A minibinder against a bacterial peptidase M15A domain

A phenylalanine on an accessible β-strand marked the binding site in this bacterial peptidase M15A C-terminal domain-containing protein. It offered an aromatic surface beside backbone groups available for pairing with another strand. All structures and binding effects described here were inferred by computation, and none was observed in an experiment.

Target sequence: MLRQYFGDSVAQRAGVYAADDSSGAFHFITMRPFADKVKGRIGTYRIGFFPAEVRGARSAAYRNPEGFLEVTSGNADTPISEHFRLRDFLTKDQGSVWPKYLVLREPLVDKLELLLDELRGMGIQADRLRVMSGFRTPQYNALGVGAGGRASDSRHQYGDAADVYVVNGARDWMSDLNGDGRVDTRDARVLASAVEQVERKYPELTGGVGIYQATDAHGPFVHIDVRGKRARWGVL

Starting binder, 73 residues: MLAERVAEGLERAAERVAGDPELARVRERLEELAESIRRRAKRRGPKAVKYDIVPPDSLEEIALFFALLEEAS

Structure prediction before any mutation:
Amino acid sequence: MLRQYFGDSVAQRAGVYAADDSSGAFHFITMRPFADKVKGRIGTYRIGFFPAEVRGARSAAYRNPEGFLEVTSGNADTPISEHFRLRDFLTKDQGSVWPKYLVLREPLVDKLELLLDELRGMGIQADRLRVMSGFRTPQYNALGVGAGGRASDSRHQYGDAADVYVVNGARDWMSDLNGDGRVDTRDARVLASAVEQVERKYPELTGGVGIYQATDAHGPFVHIDVRGKRARWGVL
Amino acid sequence: MLAERVAEGLERAAERVAGDPELARVRERLEELAESIRRRAKRRGPKAVKYDIVPPDSLEEIALFFALLEEAS
């Protein structure tokens, strides 16, 4: 009934909007509904099937996403916070396919910004926080389940998790945060200790923290999420 | 902020129907939605993100839609 008067485009238009009027600025991002994913894709972008599409959600935290942000080559560099752009959270595949689709929860971005502030407040140089992995489409996540170390119900599929490390200067690897002249899992533990402080100050941002060691493909990093429940894992 | 802008639009819509006793229930619902949206915004902790992400079929989307309708009439 309502769509009949205003058309489907009013309720289904995804986009990034920045508007100002006499009341001040308001900025918002609208989404494609989850139902626009048909046969595991929206247009040419492959997403796959979430766990709840196969066997229902085991809790509210594992329900299907409500929808997807549409990220185009034109809006991918939208600065959604002081240090982050939309593109930073995209699944790291399908490089030439546009538009791409993203699940992203605002509290994750808030937590990452507060983490940078916390590190700086601890007297640690923290120029940037690199998002090594943000949102993972279910299709992309499935490629690493089992031998690749990914969980089939990973929080990365719900847009509230990121694998991150601190970058200072021109280096693309985790910075030496503990000052021992090396970059290893001990540096990741400094980052993780800052997360403990953020969660103490802001319990609503509670989630998982995982410390991962370097491999041939990457330096050490920290998994951070806002799942609502404390979880800790990782090794020296 | 989107939540405040949306709540104001709902309150304006409620005022437009205030003079019709047959629409008293509609007025009450619009005012309840405005309060609910403000409440949800306050429950969120610190906010560093510069954009409000509007889920499809949410109270925020519905209220934004009514605000656009109000402007068009």
């Amino acid at each position: 009934m309502l769509r009949q008067y205003f058309g489907d485009s009013v309720a289904q238009r995804a986009g990034v909007y920045a508007a100002d009027d006499s009341s001040g600025a308001f900025h918002f991002i609208t989404m494609r509904p989850f139902a626009d994913k048909v046969k595991g894709r929206i247009g040419t972008y492959r997403i796959g099937f979430f766990p709840a599409e196969v066997r229902g959600a085991r809790s509210a935290a594992y329900r299907n996403p409500e929808g997807f942000l549409e990220v185009t080559s034109g809006n991918a560099d939208t600065p959604i916070s002081e240090h982050f752009r939309l593109r930073d959270f995209l699944t790291k595949d399908q490089g030439s396919v546009w538009p791409k689709y993203l699940v992203l929860r605002e509290p994750l971005v808030d937590k990452l910004e507060l983490l940078l502030d916390e590190l700086r407040g601890m007297g640690i140089q923290a120029d940037r926080l690199r998002v090594m992995s943000g949102f993972r489409t279910p299709q992309y996540n499935a490629l690493g389940v089992g031998a690749g170390g990914r969980a089939s119900d990973s929080r990365h599929q719900y847009g509230d998790a990121a694998d991150v490390y601190v970058v200072n200067g021109a280096r693309d690897w985790m910075s030496d945060l503990n000052g021992d002249g090396r970059v290893d899992t001990r540096d990741a533990r400094v980052l993780a200790s800052a997360v403990e402080q953020v969660e103490r100050k802001y319990p609503e941002l509670t989630g998982g923290v995982g410390i991962y060691q370097a491999t041939d493909a990457h330096g050490p990093f920290v998994h951070i999420d806002v799942r609502g429940k404390r979880a800790r894992w990782g090794v020296l | 902020m989107l939540a405040e802008r949306v709540a104001e639009g709902l309150e304006r819509a409620a005022e437009r129907v205030a003079g019709d006793p047959e629409l008293a229930r509609v007025r009450e619902r619009l005012e309840e939605l405005a309060e609910s949206i403000r409440r949800r915004a306050k429950r969120r902790g610190p906010k560093a993100v510069k954009y409000d992400i509007v889920p499809p079929d949410s109270l925020e989307e519905i209220a934004l839609f009514f605000a656009l309708l109000e402007e068009a009439s």

The phenylalanine was target F28. The binder's short strand lay alongside it, with D52 and V54 making backbone hydrogen bonds to target H27 and I29. The preceding loop reached target I80 and an acidic helix bearing E106 and D110, while the binder's third helix met target L2, F6 and F28. Each variant was compared with its parent, the best design up to that point.

(1) Y51H + V54P made predicted binding much weaker. In the binder's strand, Y51 had touched target V16, H27, F28, I29, T78 and I80, and V54 had paired with the backbone of I29. The variant could not be placed reliably. Proline lacks an amide hydrogen and may have disrupted the pairing, although the two substitutions were not tested apart.

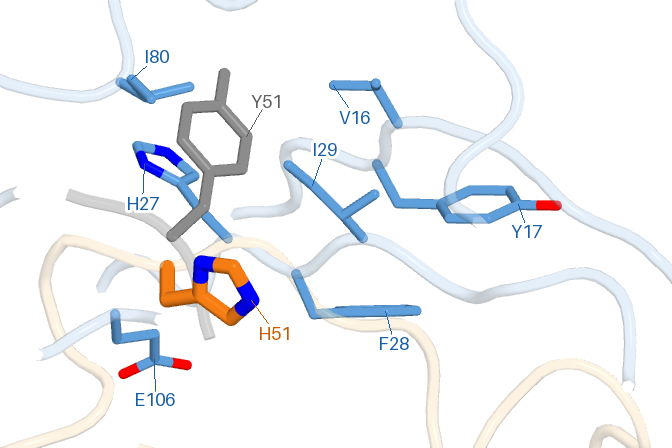
Y51H, laid onto the parent's pose near target H27, F28, I29 and I80, with the old side chain gray, the new one orange and target residues blue. Throughout, dashed lines are the polar contacts of just the one model drawn; some don't hold up in repeat predictions, and the text doesn't count them.

(2) K50Q + V54I left predicted binding essentially unchanged. The backbone hydrogen bond of loop position 50 moved from target I80 to H27. I54 kept the pairing with I29 and the contact with F28, and also reached T30, as suits a slightly larger β-branched residue. The binder shifted, trading contacts elsewhere for no net benefit, and the parent was retained.

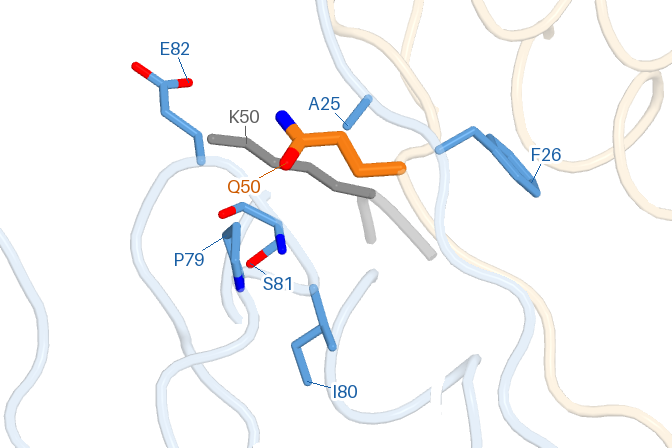
K50Q near target F26, I80 and S81.

(3) V49N + K50E was level with the parent by the score. Loop residue V49 had rested against target I80, E106 and V109 and hydrogen-bonded through its backbone to D110, whereas N49 only grazed F26 and S81. E50 bonded to the backbone of H27 instead of I80. Since the binder repositioned without penalty, neither original side chain seemed essential in this parent.

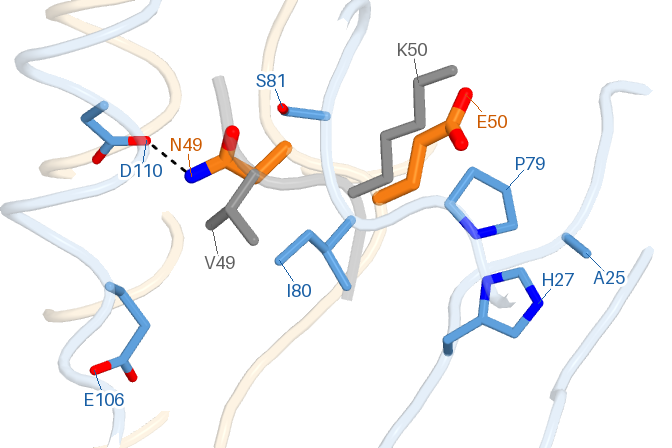
V49N + K50E near target H27, I80, S81 and D110.

(4) With A63E, the modelled interaction got weaker. A63, in the binder's third helix, had made no steady target contact, and the variant gave no dependable pose, so contacts could not explain the loss. One possibility was that a charge fitted poorly in a helix whose neighboring residues met nonpolar target groups.

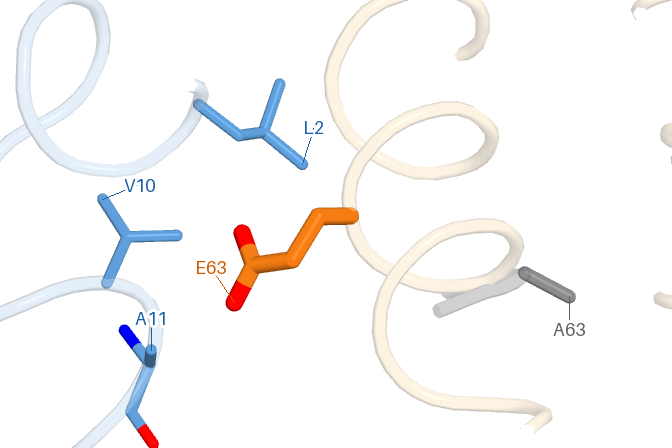
A63E, laid onto the parent's pose near target L2, V10 and A11.

(5) A48Y was inferior by the score. The small loop alanine had touched target E113 and made a backbone hydrogen bond to D110. With tyrosine, the binder's placement became uncertain. A bulky, rigid ring may have been hard to accommodate against this acidic helix.

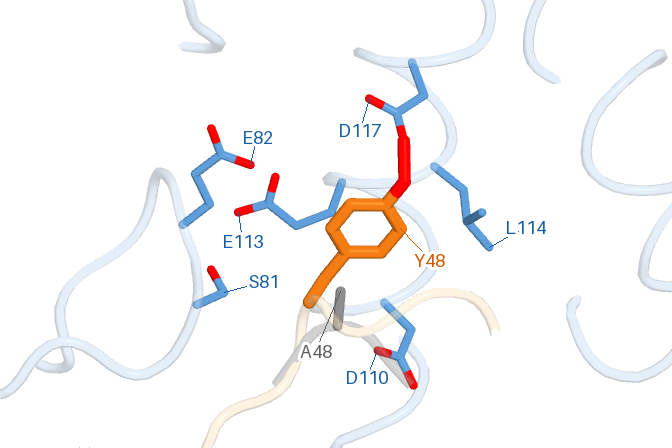
A48Y near target D110, E113, L114 and D117.

(6) R44E made no appreciable difference to predicted binding. R44, in the binder's second helix, had no steady partner on the target. In a shifted pose, E44 touched target L114 and D110, bringing like charges together. New contacts elsewhere, including binder V6 with target F26, may have offset the repulsion.

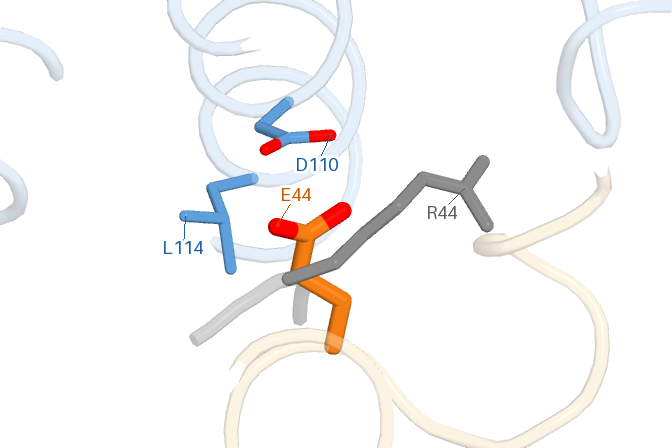
R44E near target D110 and L114, with the parent laid onto the new pose.

(7) After A48K, the modelled interaction was about as strong as before. Lysine preserved the backbone bond to target D110 and the contact with E113, reached L114 and formed a salt bridge with D117. Its flexible, positive side chain apparently suited this surface better than tyrosine had. The pose also shifted, however, and the added salt bridge brought no overall gain, so the starting design remained the parent.

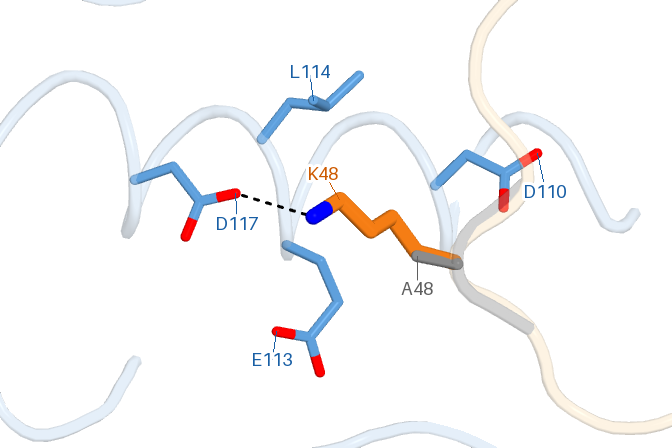
A48K near target D110, E113, L114 and D117.

(8) Y51G made predicted binding much stronger, and this variant became the parent. Glycine gave up all the tyrosine's side-chain contacts and made a backbone hydrogen bond with target I80. The binder resettled, with V6 and I37 against target F26 and R40 against E106. Those three contacts had also appeared in variant 2 without benefit, so they were unlikely to be the whole explanation. More plausibly, the ring had kept the strand from seating closely, despite its many contacts.

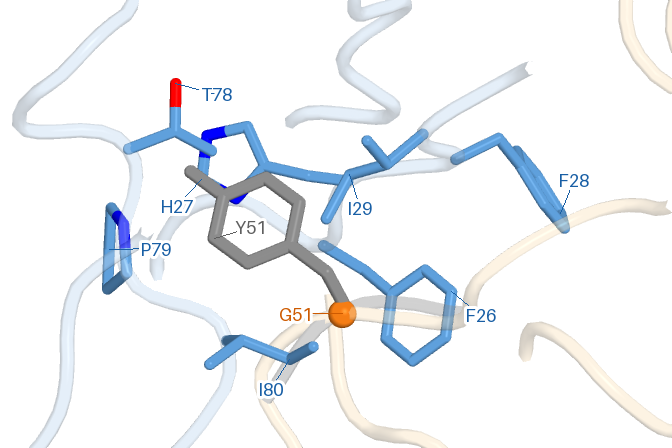
Y51G near target H27, F28, I29 and I80.

(9) I62V + L68G, both in the third helix, was far inferior by the score. V62 still touched target F28, as I62 had, and added Y17. Position 68 had no steady target contact before or after. The pose moved and binder R40 lost target D110, but this hardly accounted for so large a decline. Glycine may have destabilized the helix or removed internal support. Both substitutions were discarded.

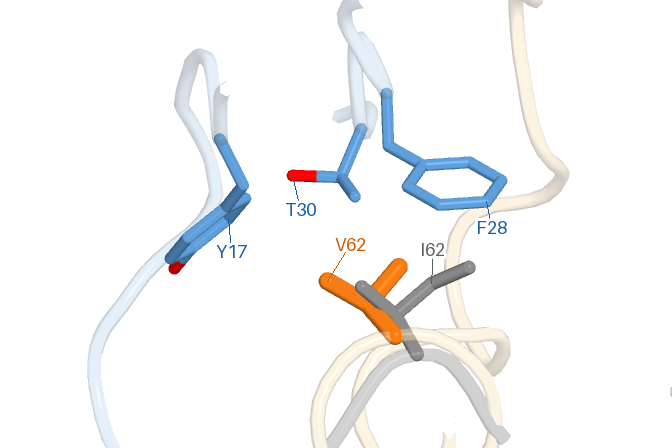
I62V near target Y17, F28 and T30.

(10) L2Q + D52I gave stronger predicted binding and was carried forward. Near the binder's N-terminus, Q2 lost the backbone hydrogen bond that L2 had made to target S23 and kept only a faint contact. In the strand, I52 preserved the pairing with H27 and I29 and touched F28 as well as F26. The change also removed a negative charge near target E106. Relief of repulsion and better aromatic contact made D52I the likelier source of the gain, though it was not isolated.

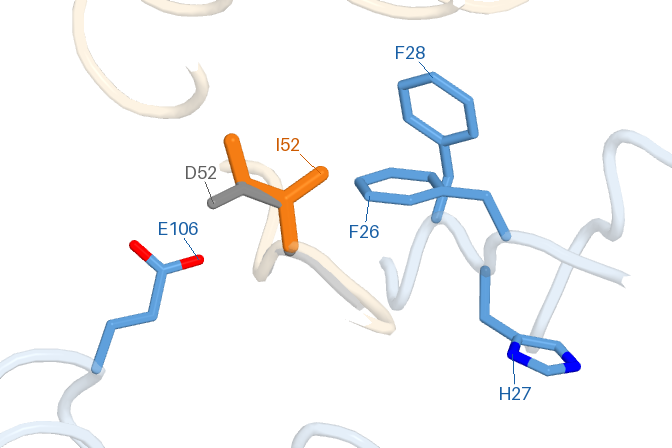
D52I near target F26, H27, F28 and E106.

(11) Q2L + L33F was superior by the score and became the next parent. The restored leucine regained its contact and backbone hydrogen bond with target S23. Position 33, in the second helix, made no steady target contact as either leucine or phenylalanine, so any effect there was probably indirect, through the binder's own packing. The gain could not be apportioned between the two.

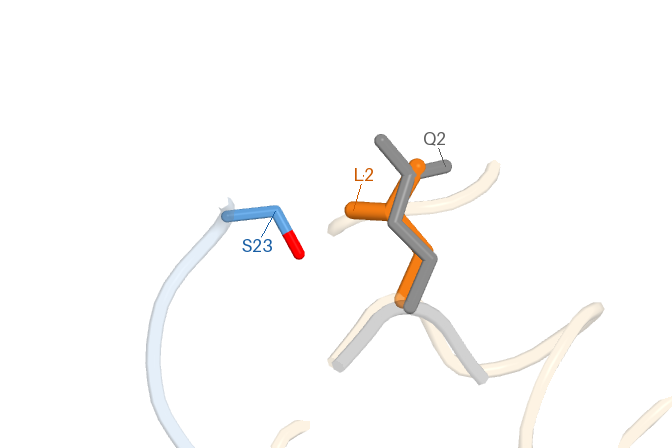
Q2L beside target S23.

(12) With L59P, the modelled interaction got much weaker. L59, early in the third helix, had lain against target A11, Q12 and T30, while proline scarcely reached Q12. Binder M1 also lost its contacts with target A19 and D21. The shorter side chain probably left the patch uncovered, and proline may also have altered the helix's geometry. The parent was kept.

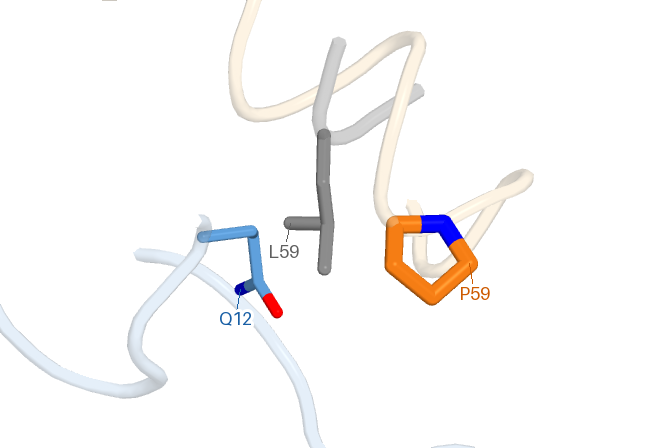
L59P beside target Q12, with the parent laid onto the new pose.

(13) I52M + L64K left predicted binding much weaker. M52 kept the contacts with target F26 and F28 and the strand pairing, and K64, in the third helix, still touched target L2. Binder M1 again lost target A19 and D21. The retained contacts did not explain the decline. Methionine favors strands less than isoleucine does, and lysine put a charge against a leucine, so either could have been responsible.

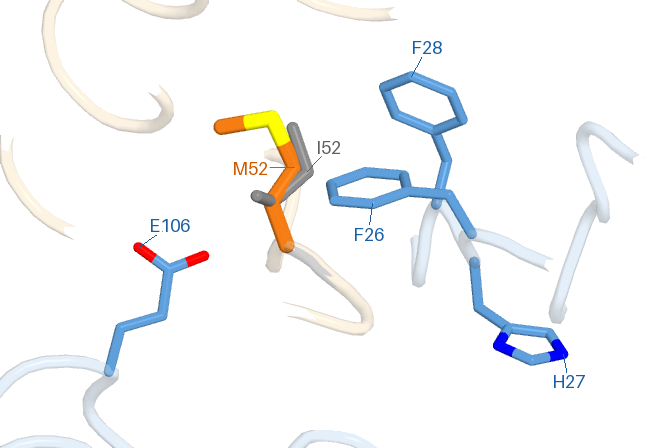
I52M near target F26, H27, F28 and E106.

(14) L10F + I62V tied, roughly, with the parent by the score and was not adopted. In the first helix, F10 made fuller contact with target F28 than the marginal L10 had, and V62 stayed against the same ring. The tolerance of valine here pointed to L68G as the problem in variant 9, although the parent differed and F10 might have compensated for the smaller residue.

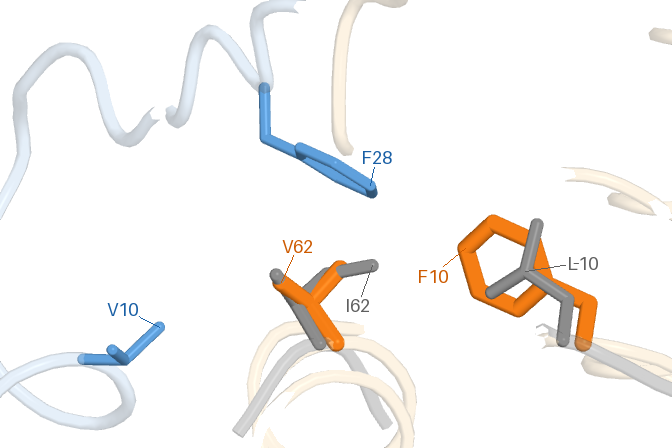
L10F + I62V near target V10 and F28.

(15) V54I + L59H weakened the modelled interaction. I54 kept its backbone pairing with target I29 but no longer otherwise rested against it. H59 hydrogen-bonded to the backbones of target A11 and M31 and kept T30, but lost Q12, and binder L2 came away from target S23. V54I had been tolerated in variant 2, which cast suspicion on histidine. Its new hydrogen bonds may not have repaid the cost of burying a polar ring in place of leucine.

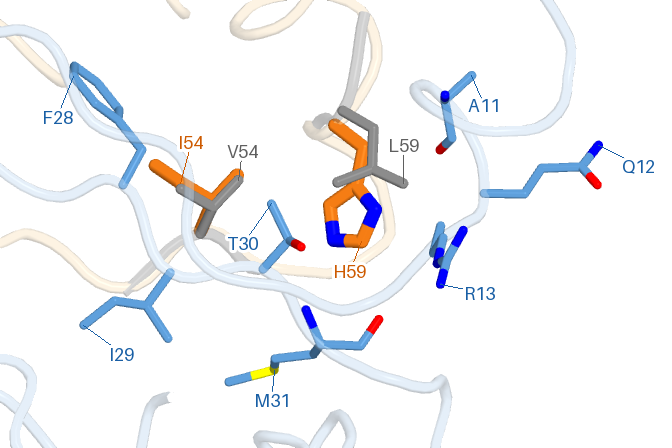
V54I + L59H near target A11, Q12, I29, T30 and M31.

The best design overall was variant 11, which differed from the start by L33F + Y51G + D52I. It was far superior to the start by the score, and its interface was predicted with confidence.

Final binder: MLAERVAEGLERAAERVAGDPELARVRERLEEFAESIRRRAKRRGPKAVKGIIVPPDSLEEIALFFALLEEAS

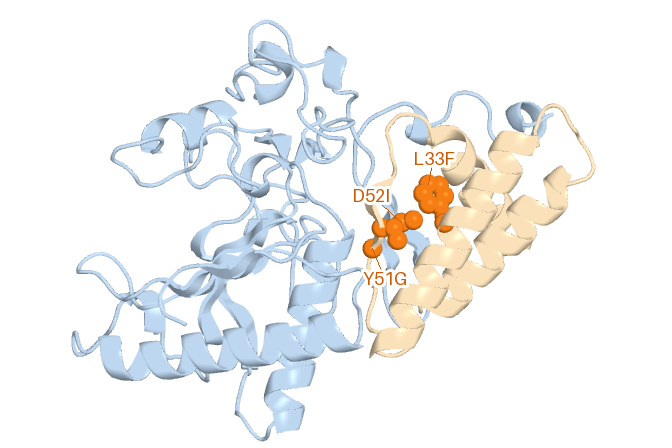
The final complex, with the target pale blue, the binder pale orange and the side chains that differ from the start as orange spheres.

The predictions favored a binder whose residues 50 to 54 paired through their backbone with target H27, I29 and I80. Glycine at binder position 51 gave the clearest gain. The best design had β-branched hydrophobic residues at 52 to 54, with I52 and V54 against target F28 and I53 against L69, I80 and L104. Binder V6, I37, I62, F65 and F66 completed the nonpolar cover over target F26 and F28, and leucine was preferred at 59, against target A11, Q12 and T30. Binder R40, R43 and R44 formed salt bridges with the acidic face around target E106, D110 and D117, though charge changes at 44 and 48 had mattered little in the starting design.

The predictions disfavored tyrosine at binder positions 48 and 51, glutamate at 63 and proline at 59. Less certainly, because these were changed in pairs, they argued against aspartate or methionine at 52, proline at 54, histidine at 59, lysine at 64 and glycine at 68.